# Mutating an antibody Fv against an acylphosphatase

The binder covered an arginine-rich face of an acylphosphatase from Planctomycetota, where a glycine-rich loop ran into a helix, with another loop and nearby strands alongside.

Target sequence: MERRSVRFVGRVQGVGFRMTAREVAGECALTGWVRNEPDGSVTMEIQGEPGKIEACLDSIESRTAGRVDHRHEDKIPPVPSERGFEIRF

Starting Fv: VH: QVQLQQSGAELVRAGSSVKMSCKASGYTFTTYFFNWVKQRPGQGLEWIGYIFAENGITSYNEKFKGKTTLTVDRSSSTAYMQLRSLTSEDAAVYFCARHVDDDEDYSGVLFDSWGQGTTLTVSS VL: DIQMTQTTSSLSASLGDRVTISCRASQDIYKWLNWYQQKPDGTVKLLIYYASRLQSGVPSRFSGSGSGTDYSLTISNLEHEDIATYFCQQYKGDLYTFGGGTKLEIK

Predicted structure:
Amino acid sequence: MERRSVRFVGRVQGVGFRMTAREVAGECALTGWVRNEPDGSVTMEIQGEPGKIEACLDSIESRTAGRVDHRHEDKIPPVPSERGFEIRF
Amino acid sequence: QVQLQQSGAELVRAGSSVKMSCKASGYTFTTYFFNWVKQRPGQGLEWIGYIFAENGITSYNEKFKGKTTLTVDRSSSTAYMQLRSLTSEDAAVYFCARHVDDDEDYSGVLFDSWGQGTTLTVSS
Amino acid sequence: DIQMTQTTSSLSASLGDRVTISCRASQDIYKWLNWYQQKPDGTVKLLIYYASRLQSGVPSRFSGSGSGTDYSLTISNLEHEDIATYFCQQYKGDLYTFGGGTKLEIK
Repeated sequence: MERRSVRFVGRVQGVGFRMTAREVAGECALTGWVRNEPDGSVTMEIQGEPGKIEACLDSIESRTAGRVDHRHEDKIPPVPSERGFEIRF
Repeated sequence: QVQLQQSGAELVRAGSSVKMSCKASGYTFTTYFFNWVKQRPGQGLEWIGYIFAENGITSYNEKFKGKTTLTVDRSSSTAYMQLRSLTSEDAAVYFCARHVDDDEDYSGVLFDSWGQGTTLTVSS
Repeated sequence: DIQMTQTTSSLSASLGDRVTISCRASQDIYKWLNWYQQKPDGTVKLLIYYASRLQSGVPSRFSGSGSGTDYSLTISNLEHEDIATYFCQQYKGDLYTFGGGTKLEIK
């Protein structure tokens, strides 16, 4: 069980990125959330098996509309009771 | 219930500039991505670019970067497109169209509301 | 750039017919494709988004399908109000591009 904070930079807002993230995270059985930021970036927290997290992040980048220029990740403390993957505003 | 009302037809001399407007009505103007689309007679549709009303971030079709400037005025809920150094190639109908990012489906870049179009005629 | 091709620039059909309008992308666009209707007066309306999802308020006789590079719009039971030009548009890439359009006339 691992949790990551991920920041996506590029043309990532207004392109269906958050919907793509929710769909792929659900397919990977991962929990967390994704949010647009005022600076044009997208922030995500995602939790589950480390190998599934890697596959999910790669799949999101290939399937999303728009363009991810950079992805910045940090490990953060898990949330043990979290269920589902949601879009935050 | 979103309406986009565009400014009226323009007749402008070659070499000058024009600024056209697209006024939005609705509760959530700041969530709108205002897109601009060019249509010349007998030709298809050509995307020019968008501006996100919330933060002013733009994305341009590279073909139009030197030709166009996109802006928004949040106080009047209005998006603007300026075209400069006009030539006969710029004579067209210009549409504004909005999209929003929403949380229900893959609607990220669906142009679900279009303005009525602004006709630009360029005189020599 | 992702090019969108509608090889049929115009077609003519009778009231009540079923027609299919094709659209091909130069690369996989992962269903990031919309269909628009432009009436003769110039007004533009979204019909289908994400290849196959029907926009609210659009009659169910419109449907979309496809994946990868090949997409289509099907109009069943043609009515007079369907006289229009139909455009596909991709939004996978940085540059949103439209097909050249297919003009539908009813004879």

Numbering ran sequentially along each chain, so binder residues are marked heavy or light, and unmarked residues belong to the target. All structures and changes in binding came from computation, not measurement.

## Heavy D to K at position 103, light G to M at position 93

Heavy D103, in CDR-H3, rested on I87 and F89, while light G93, in CDR-L3, grazed R11. Set against the starting design, this candidate was predicted to bind less well and was dropped. Neither new side chain held a steady contact, and light D94 lost its backbone hydrogen bond to R11. The two mutations' effects could not be separated.

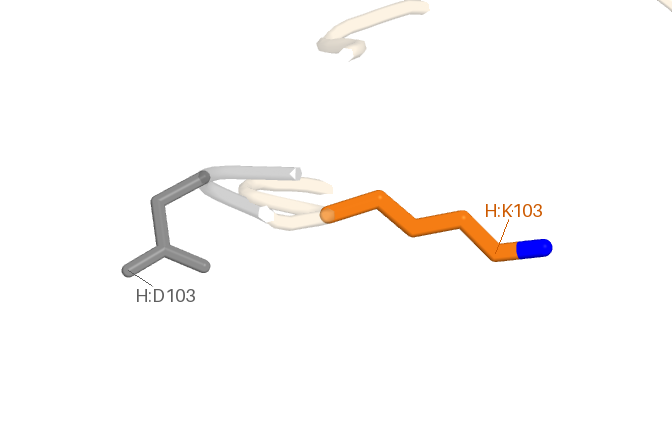
Heavy D to K at position 103, with the old side chain gray, the new one orange, and no target residue (otherwise blue) near enough to draw. These views use one predicted model apiece and draw its polar contacts as dashes; the discussion ignores those that don't recur across predictions.

## Light Y to R at position 30

Light Y30, in CDR-L1, lay against R63. Predicted binding went down, and the starting design stayed. The arginine hydrogen-bonded to the S62 backbone, but light K92 lost its hold on T64. An aromatic ring probably suited R63 better than another positive charge.

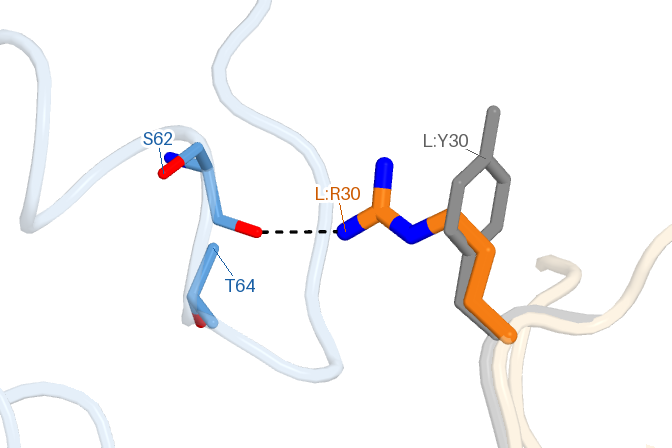
Light Y to R at position 30, with S62 and T64.

## Light W to F at position 32

Light W32, also in CDR-L1, packed against G16, T64 and A65 and hydrogen-bonded to the R63 backbone. With phenylalanine in place, predicted binding rose, and this became the best design so far. The smaller ring gave up the hydrogen bond and touched M19, T64 and A65, while heavy Y106 gained contacts with R18, I87 and F89. It may have let the Fv settle more comfortably.

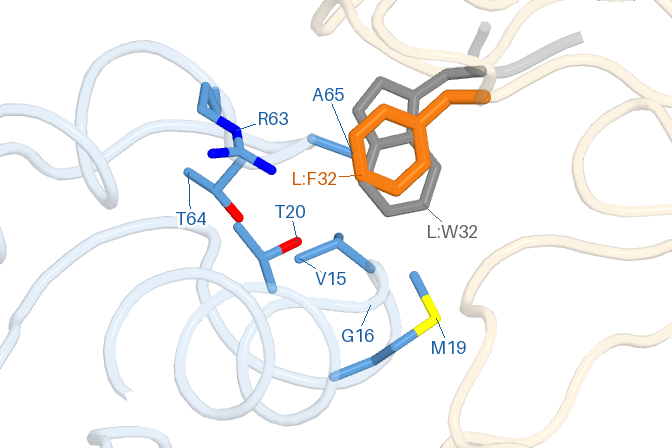
Light W to F at position 32, with V15, G16, M19, T20, R63, T64 and A65.

## Heavy S to H at position 107

Heavy S107, in CDR-H3, only brushed V15, G16 and M19. The mutation yielded a much looser predicted binder and was discarded. Histidine found no steady partner, and heavy D101 lost a backbone hydrogen bond to R18. The ring probably fitted poorly at the start of the target's helix.

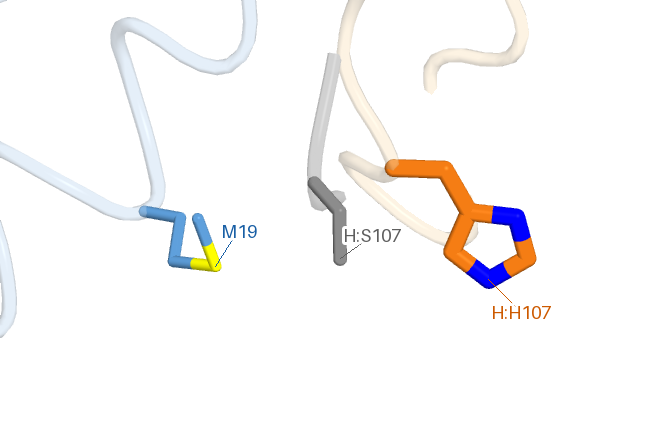
Heavy S to H at position 107, with M19.

## Heavy G to S at position 108

Heavy G108 made faint contact with G14, V15 and G16. This candidate was a drop, with far worse computed binding. Serine hydrogen-bonded to the G16 backbone, but heavy Y106 left R18 and F89, and light F32 left T64. Glycine's small size or backbone freedom seemed to matter more than the new bond.

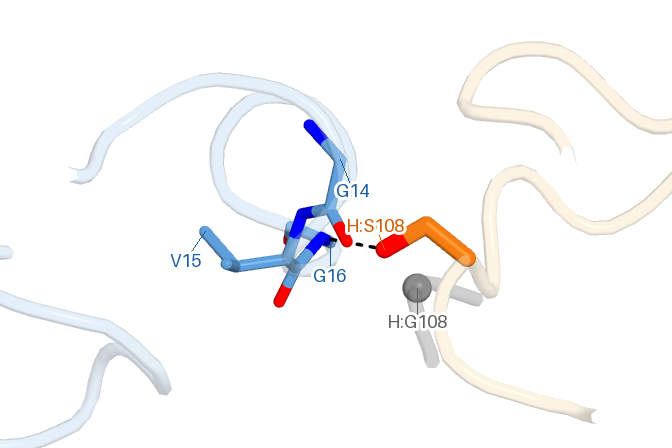
Heavy G to S at position 108, with G14, V15 and G16.

## Light D to S at position 94

Light D94, in CDR-L3, formed salt bridges with R11 and R67, and also met R11 through packing and a backbone hydrogen bond. In prediction, the candidate performed far worse than the best design so far and was set aside. Its pose was too uncertain to read contacts from, although losing the charge between the arginines was a plausible cause.

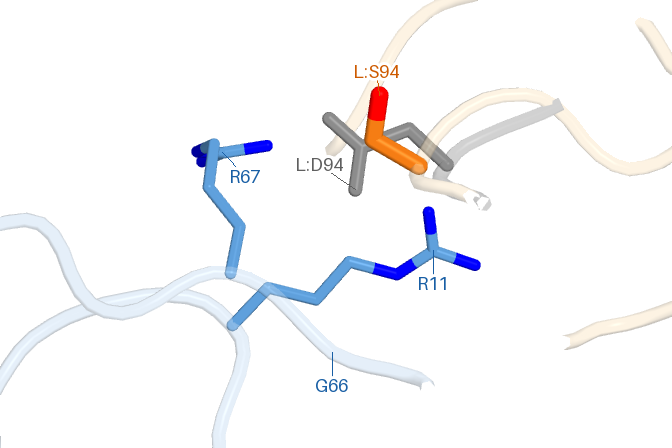
Light D to S at position 94, with R11, G66 and R67.

## Heavy G to Q at position 108, light Y to R at position 96

Heavy G108 skimmed the target's glycine-rich loop, and light Y96, in CDR-L3, packed on and hydrogen-bonded to R11. Compared with the best design so far, predicted binding was greatly inferior, and neither mutation was kept. Glutamine merely grazed M19, while the arginine put a positive charge beside R11. Crowding, repulsion or both could have been responsible.

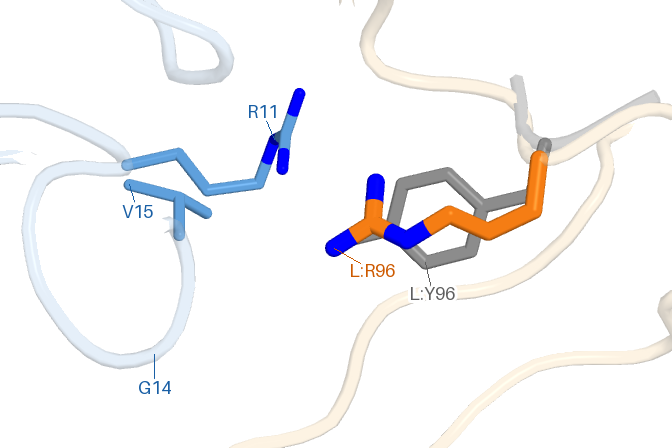
Light Y to R at position 96, with R11, G14 and V15.

## Light Y to G at position 30

This mutation removed the light Y30 ring that leaned on R63. Modelled binding went down sharply, and tyrosine stayed. Glycine made no lasting contact, and although light F32 reached R63, heavy Y106 lost its packing on R18, I87 and F89. Together with the arginine result, this suggested that the ring helped seat the Fv.

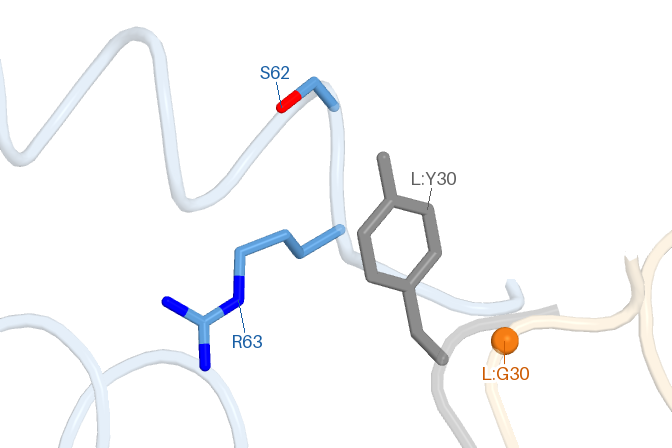
Light Y to G at position 30, with S62 and R63.

## Heavy D to I at position 102

Heavy D102, in CDR-H3, was only just in touch with R18. With isoleucine there, predicted binding fell steeply, so the candidate was dropped. The new residue held no contact, and heavy D101 and heavy Y106 both lost interactions with R18. The aspartate may have shaped the loop or attracted R18 from a distance.

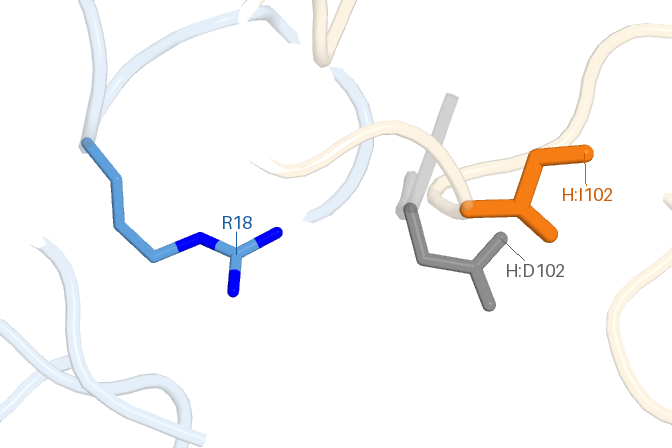
Heavy D to I at position 102, with R18.

## Heavy Y to F at position 106

Heavy Y106, in CDR-H3, nestled against R18, I87 and F89. The mutation gave a looser predicted binder and was not carried forward. Phenylalanine only brushed M19, suggesting that the hydroxyl helped position the ring.

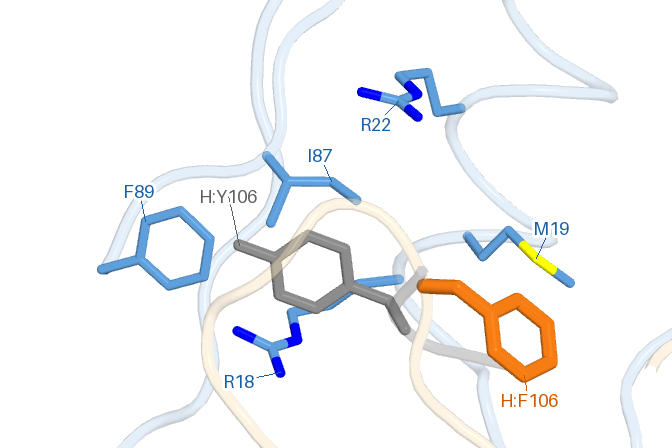
Heavy Y to F at position 106, with R18, M19, R22, I87 and F89.

## Heavy H to S at position 99, heavy S to R at position 107

Heavy H99, in CDR-H3, hydrogen-bonded to the G14 backbone, and heavy S107 lightly touched V15, G16 and M19. The pair was a drop, predicted to bind far worse. Neither replacement engaged the target steadily, and heavy Y106 lost its packing. The missing hydrogen bond and a bulky positive group near R18 were both possible causes.

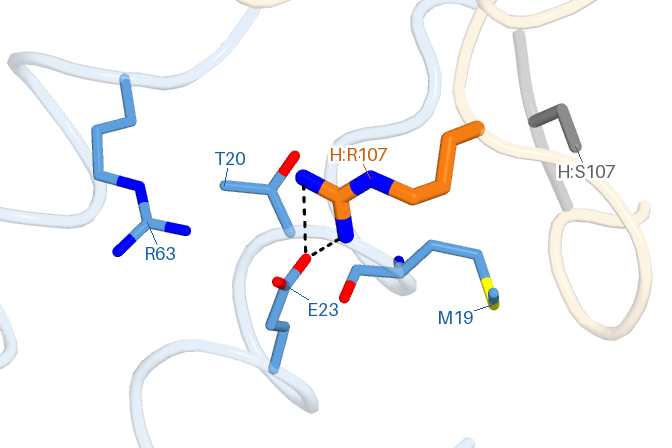
Heavy S to R at position 107, with M19, T20, E23 and R63.

## Heavy D to E at position 102

This mutation lengthened heavy D102, which grazed R18, while keeping its charge. The candidate's computed binding was worse than that of the best design so far, and aspartate stayed. Glutamate made no steady contact, so the contacts explained little. The milder loss than with isoleucine hinted that both charge and length mattered.

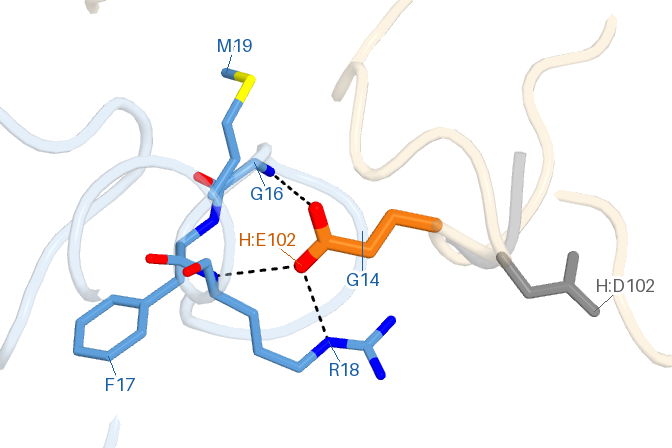
Heavy D to E at position 102, with G14, G16, F17, R18 and M19.

## Heavy Y to Q at position 106

Here glutamine replaced the heavy Y106 ring that contacted R18, I87 and F89. Beside the best design so far, predicted binding was inferior, and tyrosine was retained. Glutamine hydrogen-bonded to R18 but lost the packing, and heavy D101 lost its backbone bond to R18. Apparently neither a polar group nor a ring alone matched tyrosine.

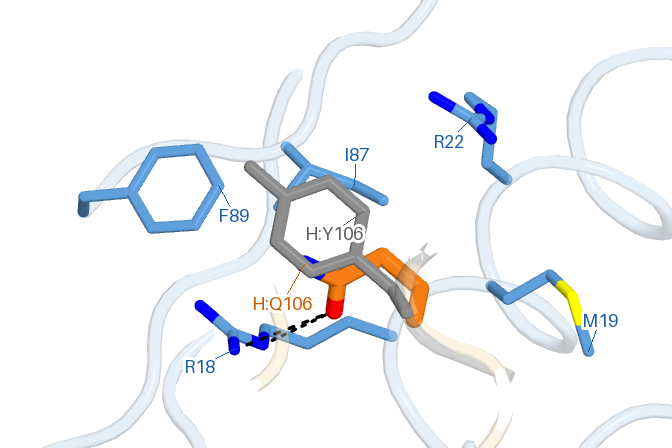
Heavy Y to Q at position 106, with R18, M19, R22, I87 and F89.

## Light D to I at position 94

This mutation took the charge off light D94, which bridged R11 and R67. Predicted binding dropped a long way, and the candidate was discarded. Isoleucine kept the backbone hydrogen bond to R11 and packed against both arginines, but formed no salt bridges. As with serine, the lost charge was the likely reason.

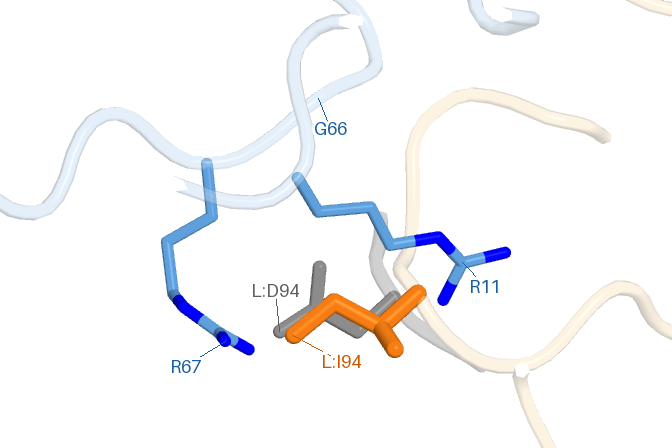
Light D to I at position 94, with R11, G66 and R67.

## Heavy S to D at position 107, light Y to I at position 91

Heavy S107 sat loosely by V15, G16 and M19, and light Y91, in CDR-L3, packed against A65. With both mutations in place, predicted binding rose, and both were kept. The aspartate formed a salt bridge with R18 and hydrogen bonds to the R18 and M19 backbone, while its own backbone bonded to V15 and G16. Light I91 only grazed A65. Elsewhere, heavy D105 paired with R22, heavy E104 met F89, and heavy Y106 shifted onto M19.

Exposed backbone NH groups at the start of a helix welcome a small anion, which could explain the contrast with histidine and arginine. Neither mutation was tried alone, however, so the gain belonged to the pair.

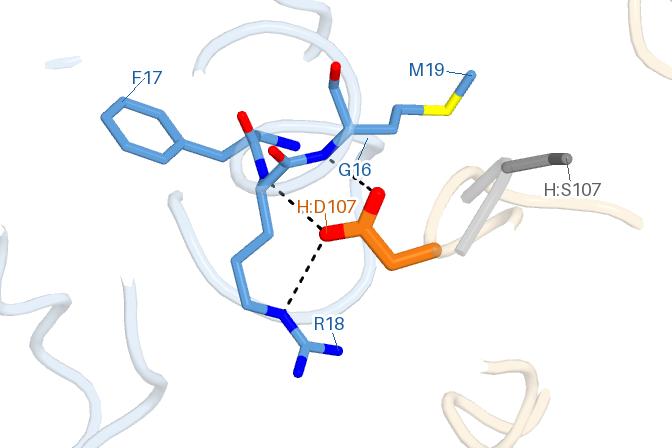
Heavy S to D at position 107, with G16, F17, R18 and M19.

## The final design

The best design overall carried light W to F at position 32, light Y to I at position 91 and heavy S to D at position 107. It was predicted to bind far better than the start, with a confidently modelled interface.

Final Fv: VH: QVQLQQSGAELVRAGSSVKMSCKASGYTFTTYFFNWVKQRPGQGLEWIGYIFAENGITSYNEKFKGKTTLTVDRSSSTAYMQLRSLTSEDAAVYFCARHVDDDEDYDGVLFDSWGQGTTLTVSS VL: DIQMTQTTSSLSASLGDRVTISCRASQDIYKFLNWYQQKPDGTVKLLIYYASRLQSGVPSRFSGSGSGTDYSLTISNLEHEDIATYFCQQIKGDLYTFGGGTKLEIK

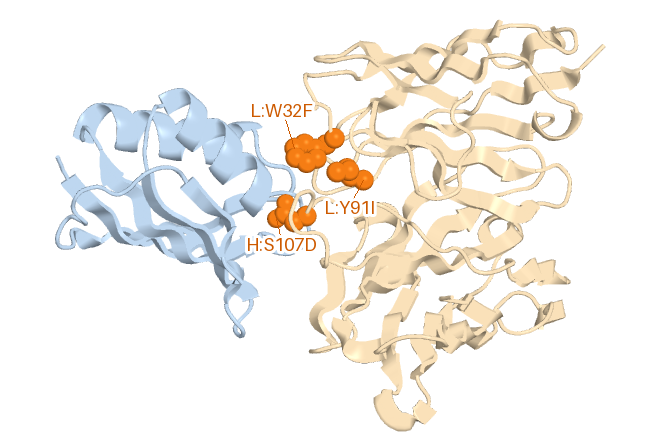
The final complex, with the target pale blue, the binder pale orange and the mutated side chains as orange spheres.

## What the target wanted

The predictions favored acidic side chains facing the target's arginines. Light D94 bridged R11 and R67, heavy D101 and heavy D107 paired with R18, and heavy D105 met R22. Heavy H99, heavy D101 and heavy D107 also bonded to the backbone of the G14 to G16 loop, where glycine was preferred at heavy position 108. Aspartate was preferred at heavy position 102 despite little direct contact.

Around this polar core, the predictions favored aromatics: light Y30 on R63, phenylalanine over tryptophan at light position 32 beside T64 and A65, and tyrosine at heavy position 106. Light Y96 hydrogen-bonded to R11, and light K92 held the S62 to G66 stretch.

The changes to avoid, on these predictions, were neutralizing light D94, putting bulky residues at heavy positions 107 and 108, and trading a packed ring for a lone hydrogen bond. Every candidate that added a lysine or arginine also fared worse, though most carried a second mutation.